# Reading a minibinder's interface with toxin RelG, mutant by mutant

The target is toxin RelG from Actinomycetes.

Target sequence: MTWDVRFSDAALRGLDRLPVRIAQAVIEFITRTLPENPLRMSKPLQRDFEGLRSARRGDYRVFFSLNEEAGTLLVVRIAHRRDAYRPPAPTA

Starting minibinder sequence: MYDERIVQEALELVETDEAFRTAWERGGATDLFIVFATYYRKRGVSSRTIYDSHQEVIRRLRAAAAQ

Predicted complex (target, then binder):
């Protein structure tokens, strides 16, 4: 299955906070690598963030959801590992 | 939401710049997004504008190819 990658406003704001080199690496992971097997490369979140998954790229975590019917991978948040234990509310 | 100046510049870069051309010709929308985003982040463009402008560039490139 080929996933159509989308970015929420919060994810785009998260990219703006990253250094350029890090943003480039994270974008490459999200658009090239993660869609190859998002379930294998991630873990489900629980509680208030049930339905979201988290994938790791270096010191960063990528939070996303999958819509299998639409074939979309929606990135909802990008956070540094240190901040990842404070998951955000779902995207507005 | 997209910036027309960025779109026009990027369409020219796909024809004239080796990195943009190679990304589009070999990797399509995915590779072009990586090169495009890196280029405009260095120039201070917000990720929202980058994302929206890239989508419009892809739309125009695909429309041109369908002629």
């Amino acid at each position: 299955m080929t996933w159509d990658v989308r970015f929420s406003d919060a994810a785009l704001r998260g990219l703006d906070r990253l250094p350029v080199r890090i943003a480039q690496a994270v974008i490459e992971f999200i658009t090239r690598t993660l869609p190859e097997n998002p379930l294998r490369m991630s873990k489900p979140l629980q509680r208030d963030f049930e339905g979201l998954r988290s994938a790791r790229r270096g010191d960063y975590r990528v939070f996303f959801s999958l819509n299998e019917e639409a074939g979309t991978l929606l990135v909802v948040r990008i956070a540094h590992r240190r901040d990842a234990y404070r998951p955000p509310a779902p995207t507005a | 939401m997209y910036d027309e100046r960025i779109v026009q510049e990027a369409l020219e870069l796909v024809e004239t710049d080796e990195a943009f051309r190679t990304a589009w010709e070999r990797g399509g929308a995915t590779d072009l997004f990586i090169v495009f985003a890196t280029y405009y982040r260095k120039r201070g463009v917000s990720s929202r504008t980058i994302y929206d402008s890239h989508q419009e560039v892809i739309r125009r490139l695909r429309a041109a190819a369908a002629q």

Every structure and outcome below is a model's prediction, and none has been tested by experiment.

## I34Y + R41I

What happens to predicted affinity for the target when I34Y + R41I is introduced into the binder?

Result: It holds roughly steady, and the starting design remains the baseline. In binder helix 3, Ile34 rests against target Glu28, while the larger Tyr34 also reaches Ile27, Thr31 and Arg32. Binder Ile41 still meets target Val20 but loses arginine's hydrogen bonds to the backbone of Leu15 and Leu18. Gains and losses may cancel.

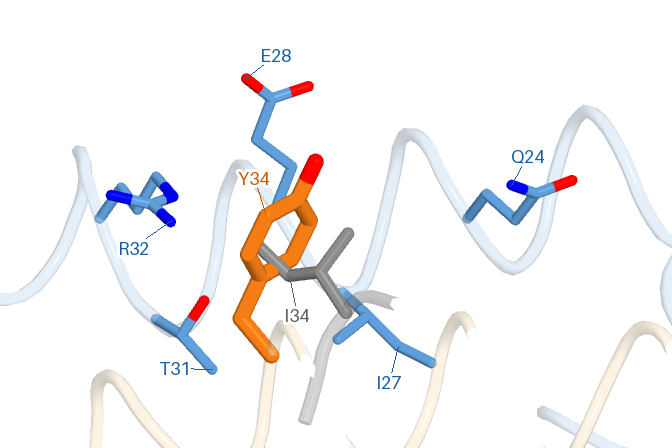
I34Y is shown with the old side chain in gray, the new one in orange, and target Gln24, Ile27, Glu28, Thr31 and Arg32 in blue. Only one of the repeated predictions is pictured each time, with dashes for its possible hydrogen bonds; a bond that most other predictions lack is treated as absent in the text.

## D31L + S46D

Does D31L + S46D hurt or help modelled binding?

Result: It hurts, and neither substitution is kept. Asp31, in binder helix 3, forms a salt bridge with target Arg32, which leucine can only lean against. Binder loop position 46 grazes target Asp16 before and after. The lost charge pair could be responsible, as could placing one acid near another.

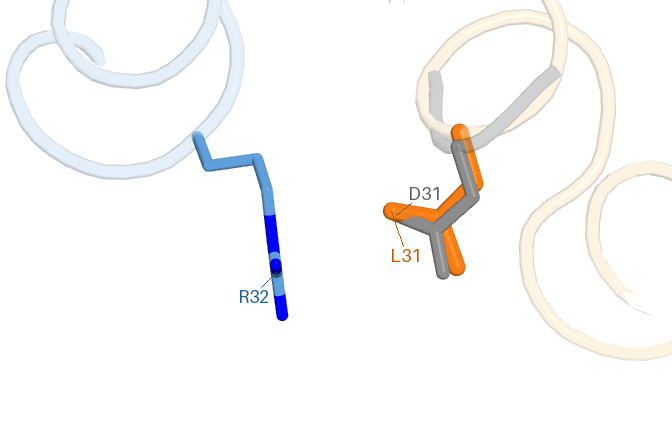
D31L is shown beside target Arg32.

## S47H + Y51F

Is the S47H + Y51F mutant expected to bind the target worse?

Result: Yes, far worse, so the baseline stands. In binder helix 4, Ser47 hydrogen-bonds to target Asp16 and Tyr51 to the backbone of target Phe7, and both touch target Leu12. The mutant cannot be placed reliably, so its contacts are unknown. Removing both hydroxyl groups is a plausible cause.

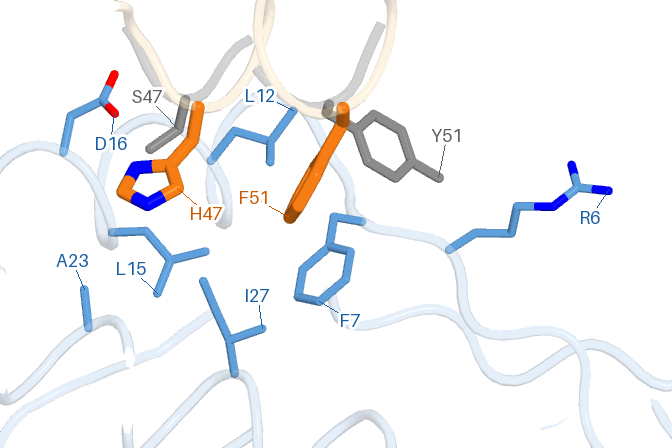
S47H + Y51F is shown with target residues including Phe7, Leu12 and Asp16.

## T38V

What happens to computed binding in the T38V mutant?

Result: It likely stays put, and the baseline keeps Thr38. This residue in binder helix 3 lies against target Gln24, as does its replacement. Valine has nearly the same shape, with a methyl in place of the hydroxyl, which suggests that the hydroxyl contributes little here.

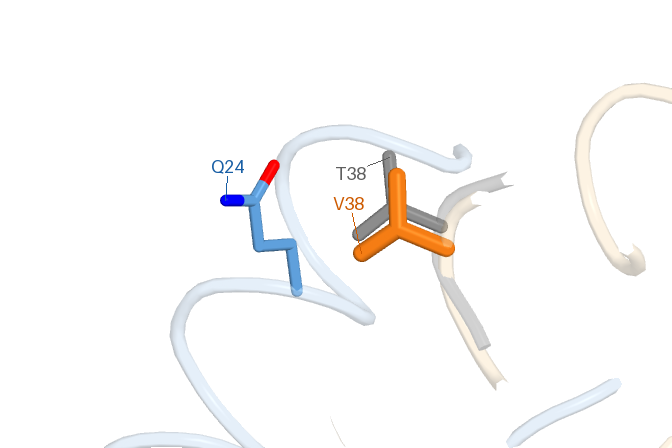
T38V is shown next to target Gln24.

## R41F + Y51Q

How does predicted affinity respond when the binder takes on R41F + Y51Q?

Result: It falls steeply, and the pair is dropped. Phenylalanine cannot reproduce the hydrogen bonds from binder Arg41 to the backbone of target Leu15 and Leu18. Glutamine lacks the ring that binder Tyr51 lays against target Phe7 and Leu12. Either loss could matter, but there is no dependable model of the new complex.

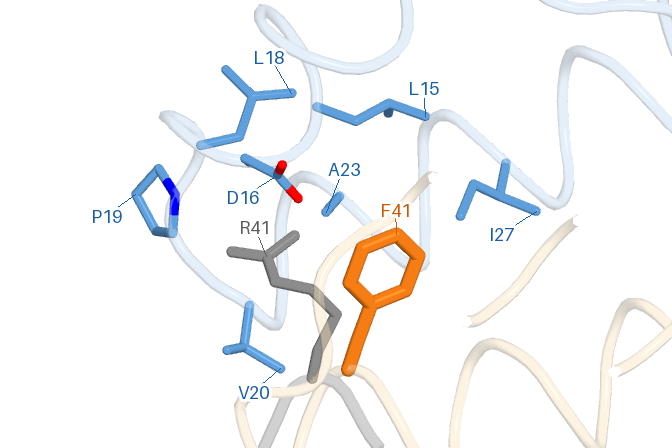
R41F is shown near target Leu15, Asp16, Leu18, Pro19 and Val20.

## T30Y + K42R

Would you say T30Y + K42R hurts or helps predicted binding?

Result: It helps greatly, and this mutant becomes the baseline. In binder helix 3, Thr30 touches only target Thr31. Tyr30 keeps that contact and extends to a target strand, lying against Val5 and hydrogen-bonding to its backbone and to Asp4. Binder Arg42, like the lysine before it, only skims target Val20, and binder Phe33 loses touch with target Thr31. The contacts point toward the tyrosine, although neither substitution is tried alone.

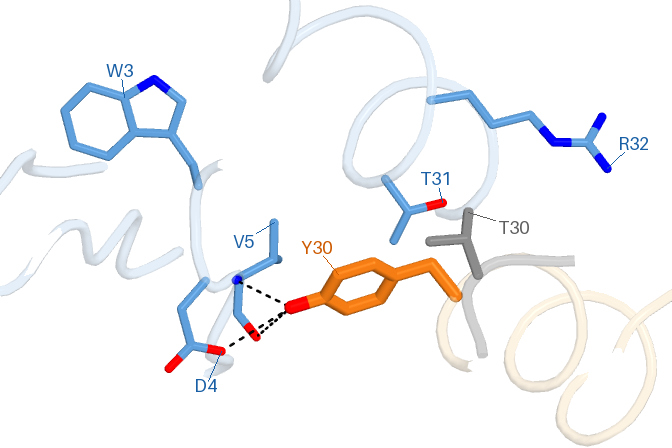
T30Y is shown with target Trp3, Asp4, Val5, Thr31 and Arg32.

## T38Q

Should we expect the T38Q mutant to bind worse?

Result: Yes, it is predicted to, and the binder keeps Thr38. Gln38 stays against target Gln24 and adds a hydrogen bond to it through its own backbone, while binder Arg41 gains a salt bridge with target Asp16. These gains do not explain the decline. Perhaps a longer side chain fits this spot poorly.

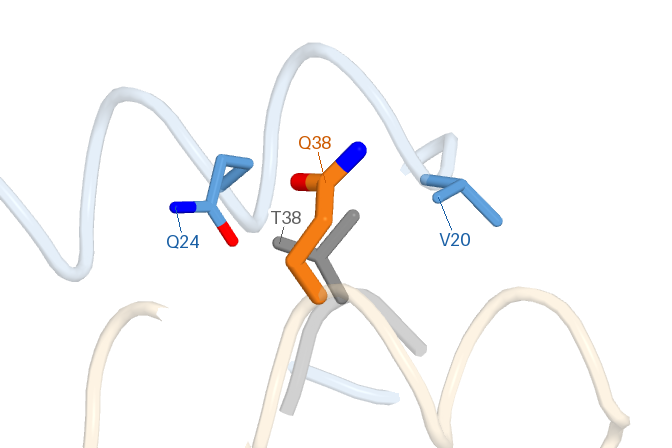
T38Q is shown beside target Val20 and Gln24.

## A37E

Where does modelled binding go in the A37E mutant?

Result: It likely goes far down, so the baseline is unchanged. Ala37, in binder helix 3, just brushes target Ile27, and the mutant yields no trustworthy bound arrangement. A reasonable inference is that glutamate brings a charge against a nonpolar surface, where shedding its water is costly.

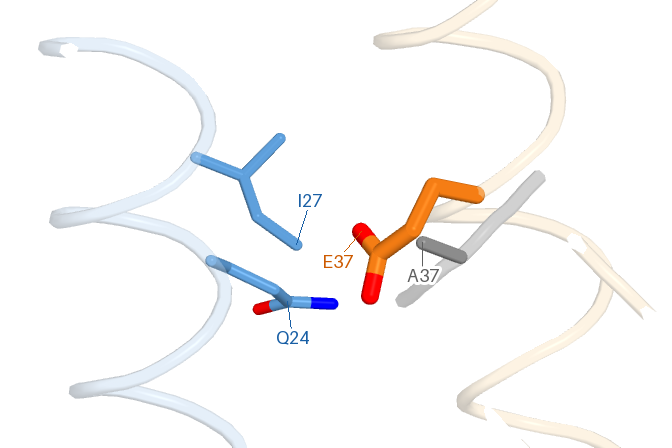
A37E is shown with target Gln24 and Ile27.

## D31N + A37S

What becomes of predicted affinity when D31N + A37S is introduced?

Result: It holds about steady, and neither substitution is carried forward. Binder Asn31 replaces the salt bridge to target Arg32 with a hydrogen bond, and binder Ser37 gains a hydrogen bond to target Gln24. Nearby, binder Arg41 trades its bonds to the target backbone for a salt bridge with Asp16. These polar exchanges may balance out.

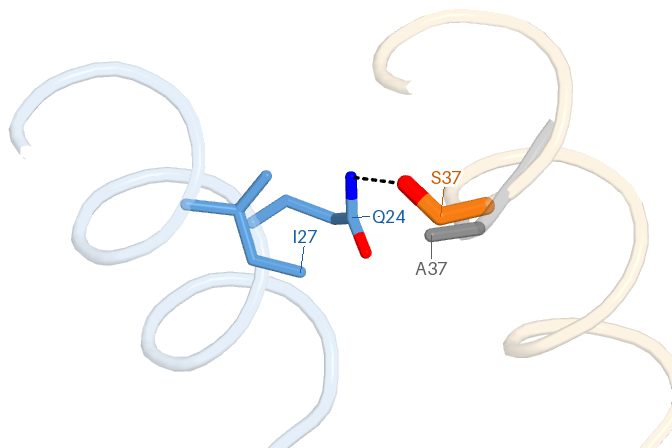
A37S is shown with target Gln24 and Ile27.

## R41I + Y51M

Is R41I + Y51M a help or a hindrance to computed binding?

Result: It is a severe hindrance, and the pair is discarded. Neither new side chain can make the hydrogen bonds that binder Arg41 and Tyr51 offer the target backbone, and the mutant's position on the target is uncertain. R41I is tolerated alongside I34Y, so suspicion leans toward Y51M, though the tyrosine at binder position 34 may have masked a cost.

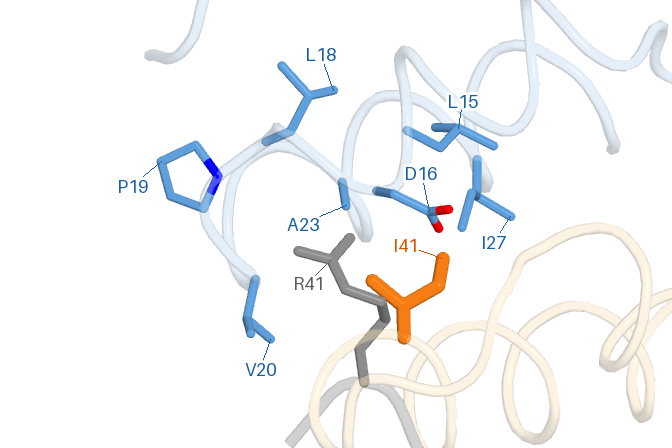
R41I is shown near target Leu15, Asp16, Leu18, Pro19 and Val20.

## R42L

Is the R42L mutant predicted to bind the target worse?

Result: No, better, and it becomes the baseline. Arg42, in binder helix 3, hardly reaches target Val20, whereas Leu42 settles against it. Valine offers a charged side chain nothing to pair with, so the gain probably comes from bringing two nonpolar surfaces together and out of water.

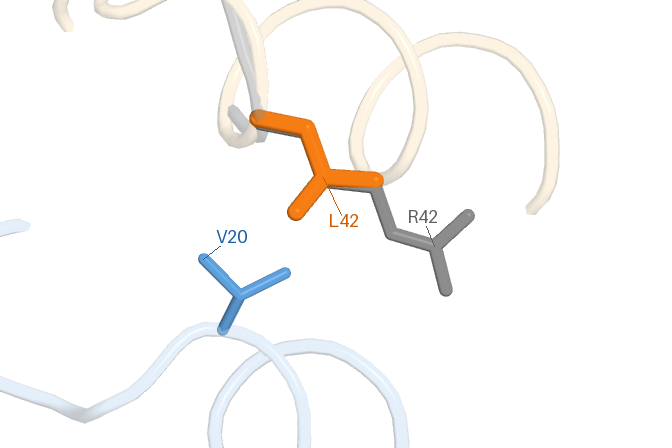
R42L is shown beside target Val20.

## A37T + T38V

What happens to predicted binding in the A37T + T38V mutant?

Result: It likely goes up, and both substitutions join the baseline. Binder Thr37 sits against target Ile27 more fully than alanine does, and binder Val38 touches target Val20 as well as Gln24. Binder Ile34 gives up a contact with target Arg32. Since T38V alone changes little in the starting design, the benefit may come from Thr37, or from valine working with its new neighbors.

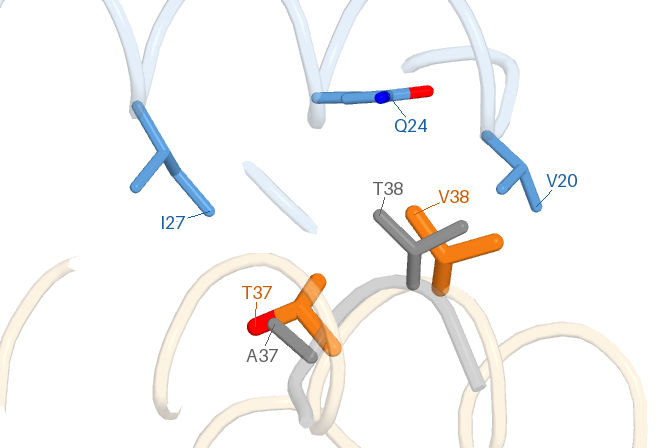
A37T + T38V is shown with target Val20, Gln24 and Ile27.

## I34Q + V38Y

What does introducing I34Q + V38Y do to modelled affinity?

Result: It falls sharply, and the baseline stays. Binder Gln34 still meets target Glu28, and binder Tyr38 still meets target Val20 and Gln24, so the contacts alone give no explanation. The ring may be too bulky for valine's place, or glutamine may cover the target helix less well than isoleucine.

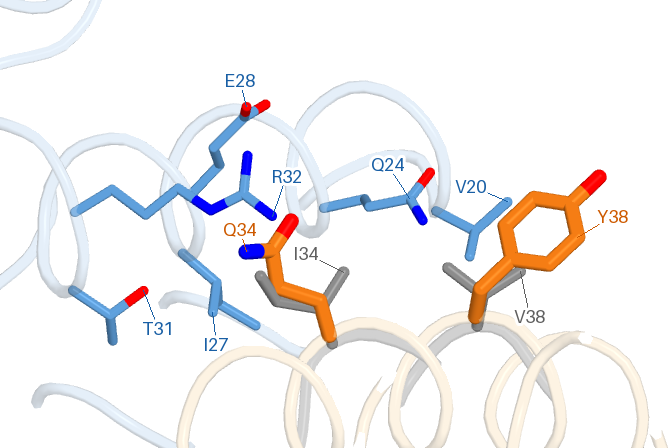
I34Q + V38Y is shown with target residues including Val20, Gln24 and Glu28.

## Y51S

Does Y51S help or hurt the binder's predicted hold on the target?

Result: It hurts, so the binder retains Tyr51. Serine still touches target Leu12 but loses both the contact with target Phe7 and the hydrogen bond to its backbone. Binder Arg48 also parts from target Leu12. Serine has a hydroxyl too, so tyrosine's advantage seems to lie in the ring, which covers nonpolar surface and carries the hydroxyl within reach.

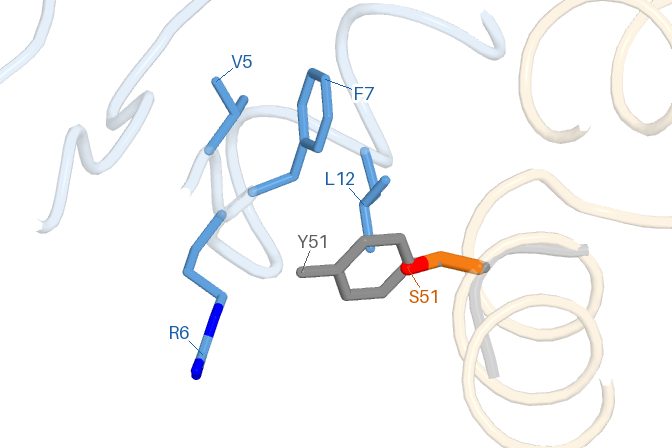
Y51S is shown with target Val5, Arg6, Phe7 and Leu12.

## D31Q + V38F

Will the D31Q + V38F mutant bind worse in the prediction?

Result: Yes, much worse, and it is set aside. Binder Gln31 reduces the salt bridge with target Arg32 to a hydrogen bond, while binder Phe38 keeps valine's target partners, Val20 and Gln24. A similar loss of charge is tolerated in D31N + A37S, which makes the bulky ring the likelier culprit without proving it.

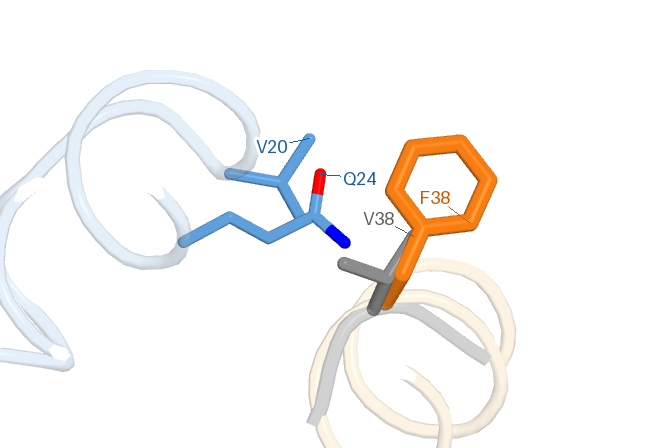
V38F is shown beside target Val20 and Gln24.

## V38L + S47F

How does computed binding fare in the V38L + S47F mutant?

Result: It likely goes down, and neither substitution is kept. Binder Leu38 makes only glancing contact with target Val20 and Gln24. Binder Phe47 newly reaches target Leu15, Ala23 and Ile27, but gives up serine's side-chain hydrogen bond to Asp16. Binder Arg41 also shifts from the backbone of target Leu15 and Leu18 to that of Asp16. The added nonpolar contact apparently fails to repay these changes.

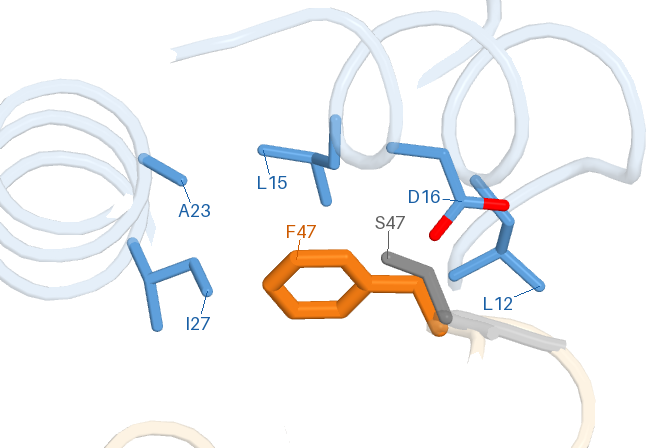
S47F is shown among target Leu12, Leu15, Asp16, Ala23 and Ile27.

## T37M + R48K

What happens to expected affinity once T37M + R48K is in the binder?

Result: It remains about level, and the baseline is retained. Binder Met37 lies against target Ile27, as threonine does. In binder helix 4, Lys48 preserves arginine's salt bridge with target Asp9 and its contact with Leu12. Each replacement seems able to do its predecessor's job.

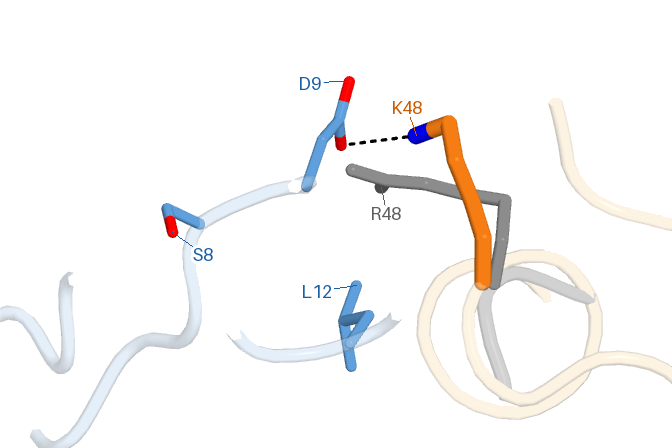
R48K is shown with target Ser8, Asp9 and Leu12.

## Y30W + S47V

Is modelled binding hurt or helped by Y30W + S47V?

Result: It is hurt, and the pair is not adopted. Binder Trp30 touches target Val5, Phe7 and Thr31 but lacks tyrosine's hydrogen bonds to Asp4 and the Val5 backbone. Binder Val47 adds contact with target Leu15 and keeps its backbone bond to Asp16, but loses the side-chain bond. Binder Phe33 also leaves target Phe7. Both substitutions trade a hydroxyl for nonpolar surface, and either may be responsible.

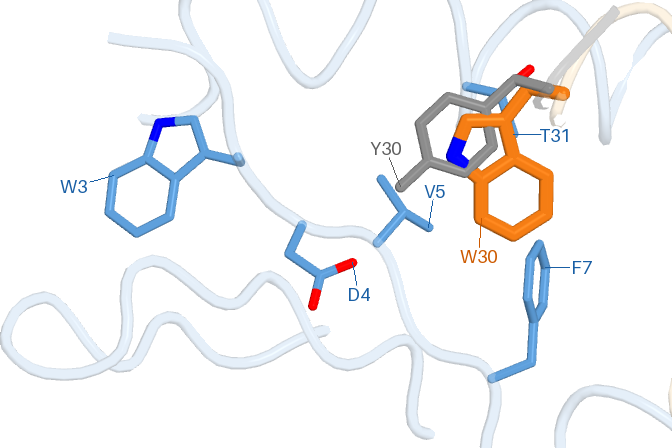
Y30W is shown with target Trp3, Asp4, Val5, Phe7 and Thr31.

## T30Y + A37T + T38V + K42L

The best design in the series combines these substitutions, with binder position 42 reaching leucine by way of arginine. It is predicted to bind far better than the start, and its interface is modelled with confidence.

Final sequence: MYDERIVQEALELVETDEAFRTAWERGGAYDLFIVFTVYYRLRGVSSRTIYDSHQEVIRRLRAAAAQ

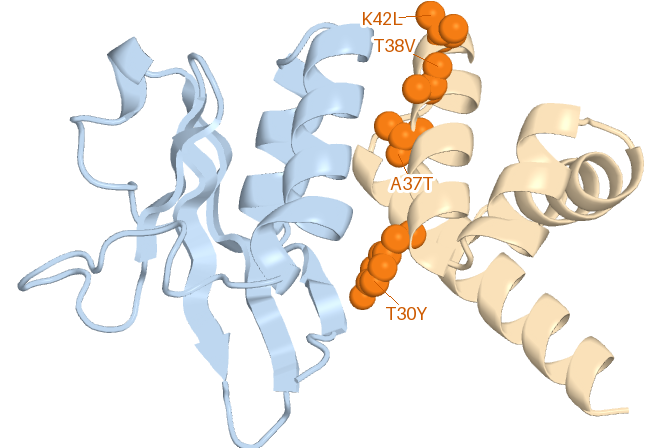
The whole final complex is shown with the target in pale blue, the binder in pale orange, and the side chains that differ from the start as orange spheres.

## What does RelG want from a binder?

The predictions favor a close nonpolar fit along binder helix 3, flanked by specific polar contacts. At one end, binder Tyr30 hydrogen-bonds to the target strand at Asp4 and Val5, and binder Asp31 pairs with target Arg32, though asparagine is tolerated in one combination. Binder Phe33 covers target Phe7 and Ile27, and binder Ile34 meets target Glu28. Further along, the favored binder residues are an uncharged threonine or perhaps methionine at 37 against target Ile27, a compact valine at 38 against target Val20 and Gln24, and leucine at 42 against target Val20. Binder Arg41 bonds to the target backbone, although its contribution is never isolated.

In binder helix 4, the predictions favor Ser47 for hydrogen bonding to target Asp16, arginine or lysine at 48 opposite target Asp9, and Tyr51 against target Phe7 and Leu12. Every mutant lacking that tyrosine is predicted to bind worse.

The predictions also disfavor glutamate at binder position 37 and side chains larger than valine or threonine at 38. Trading the hydroxyls at binder positions 30 and 47 for nonpolar bulk looks unpromising too, though that evidence comes only from paired substitutions. On this target, extra contacts alone do not ensure better predicted binding.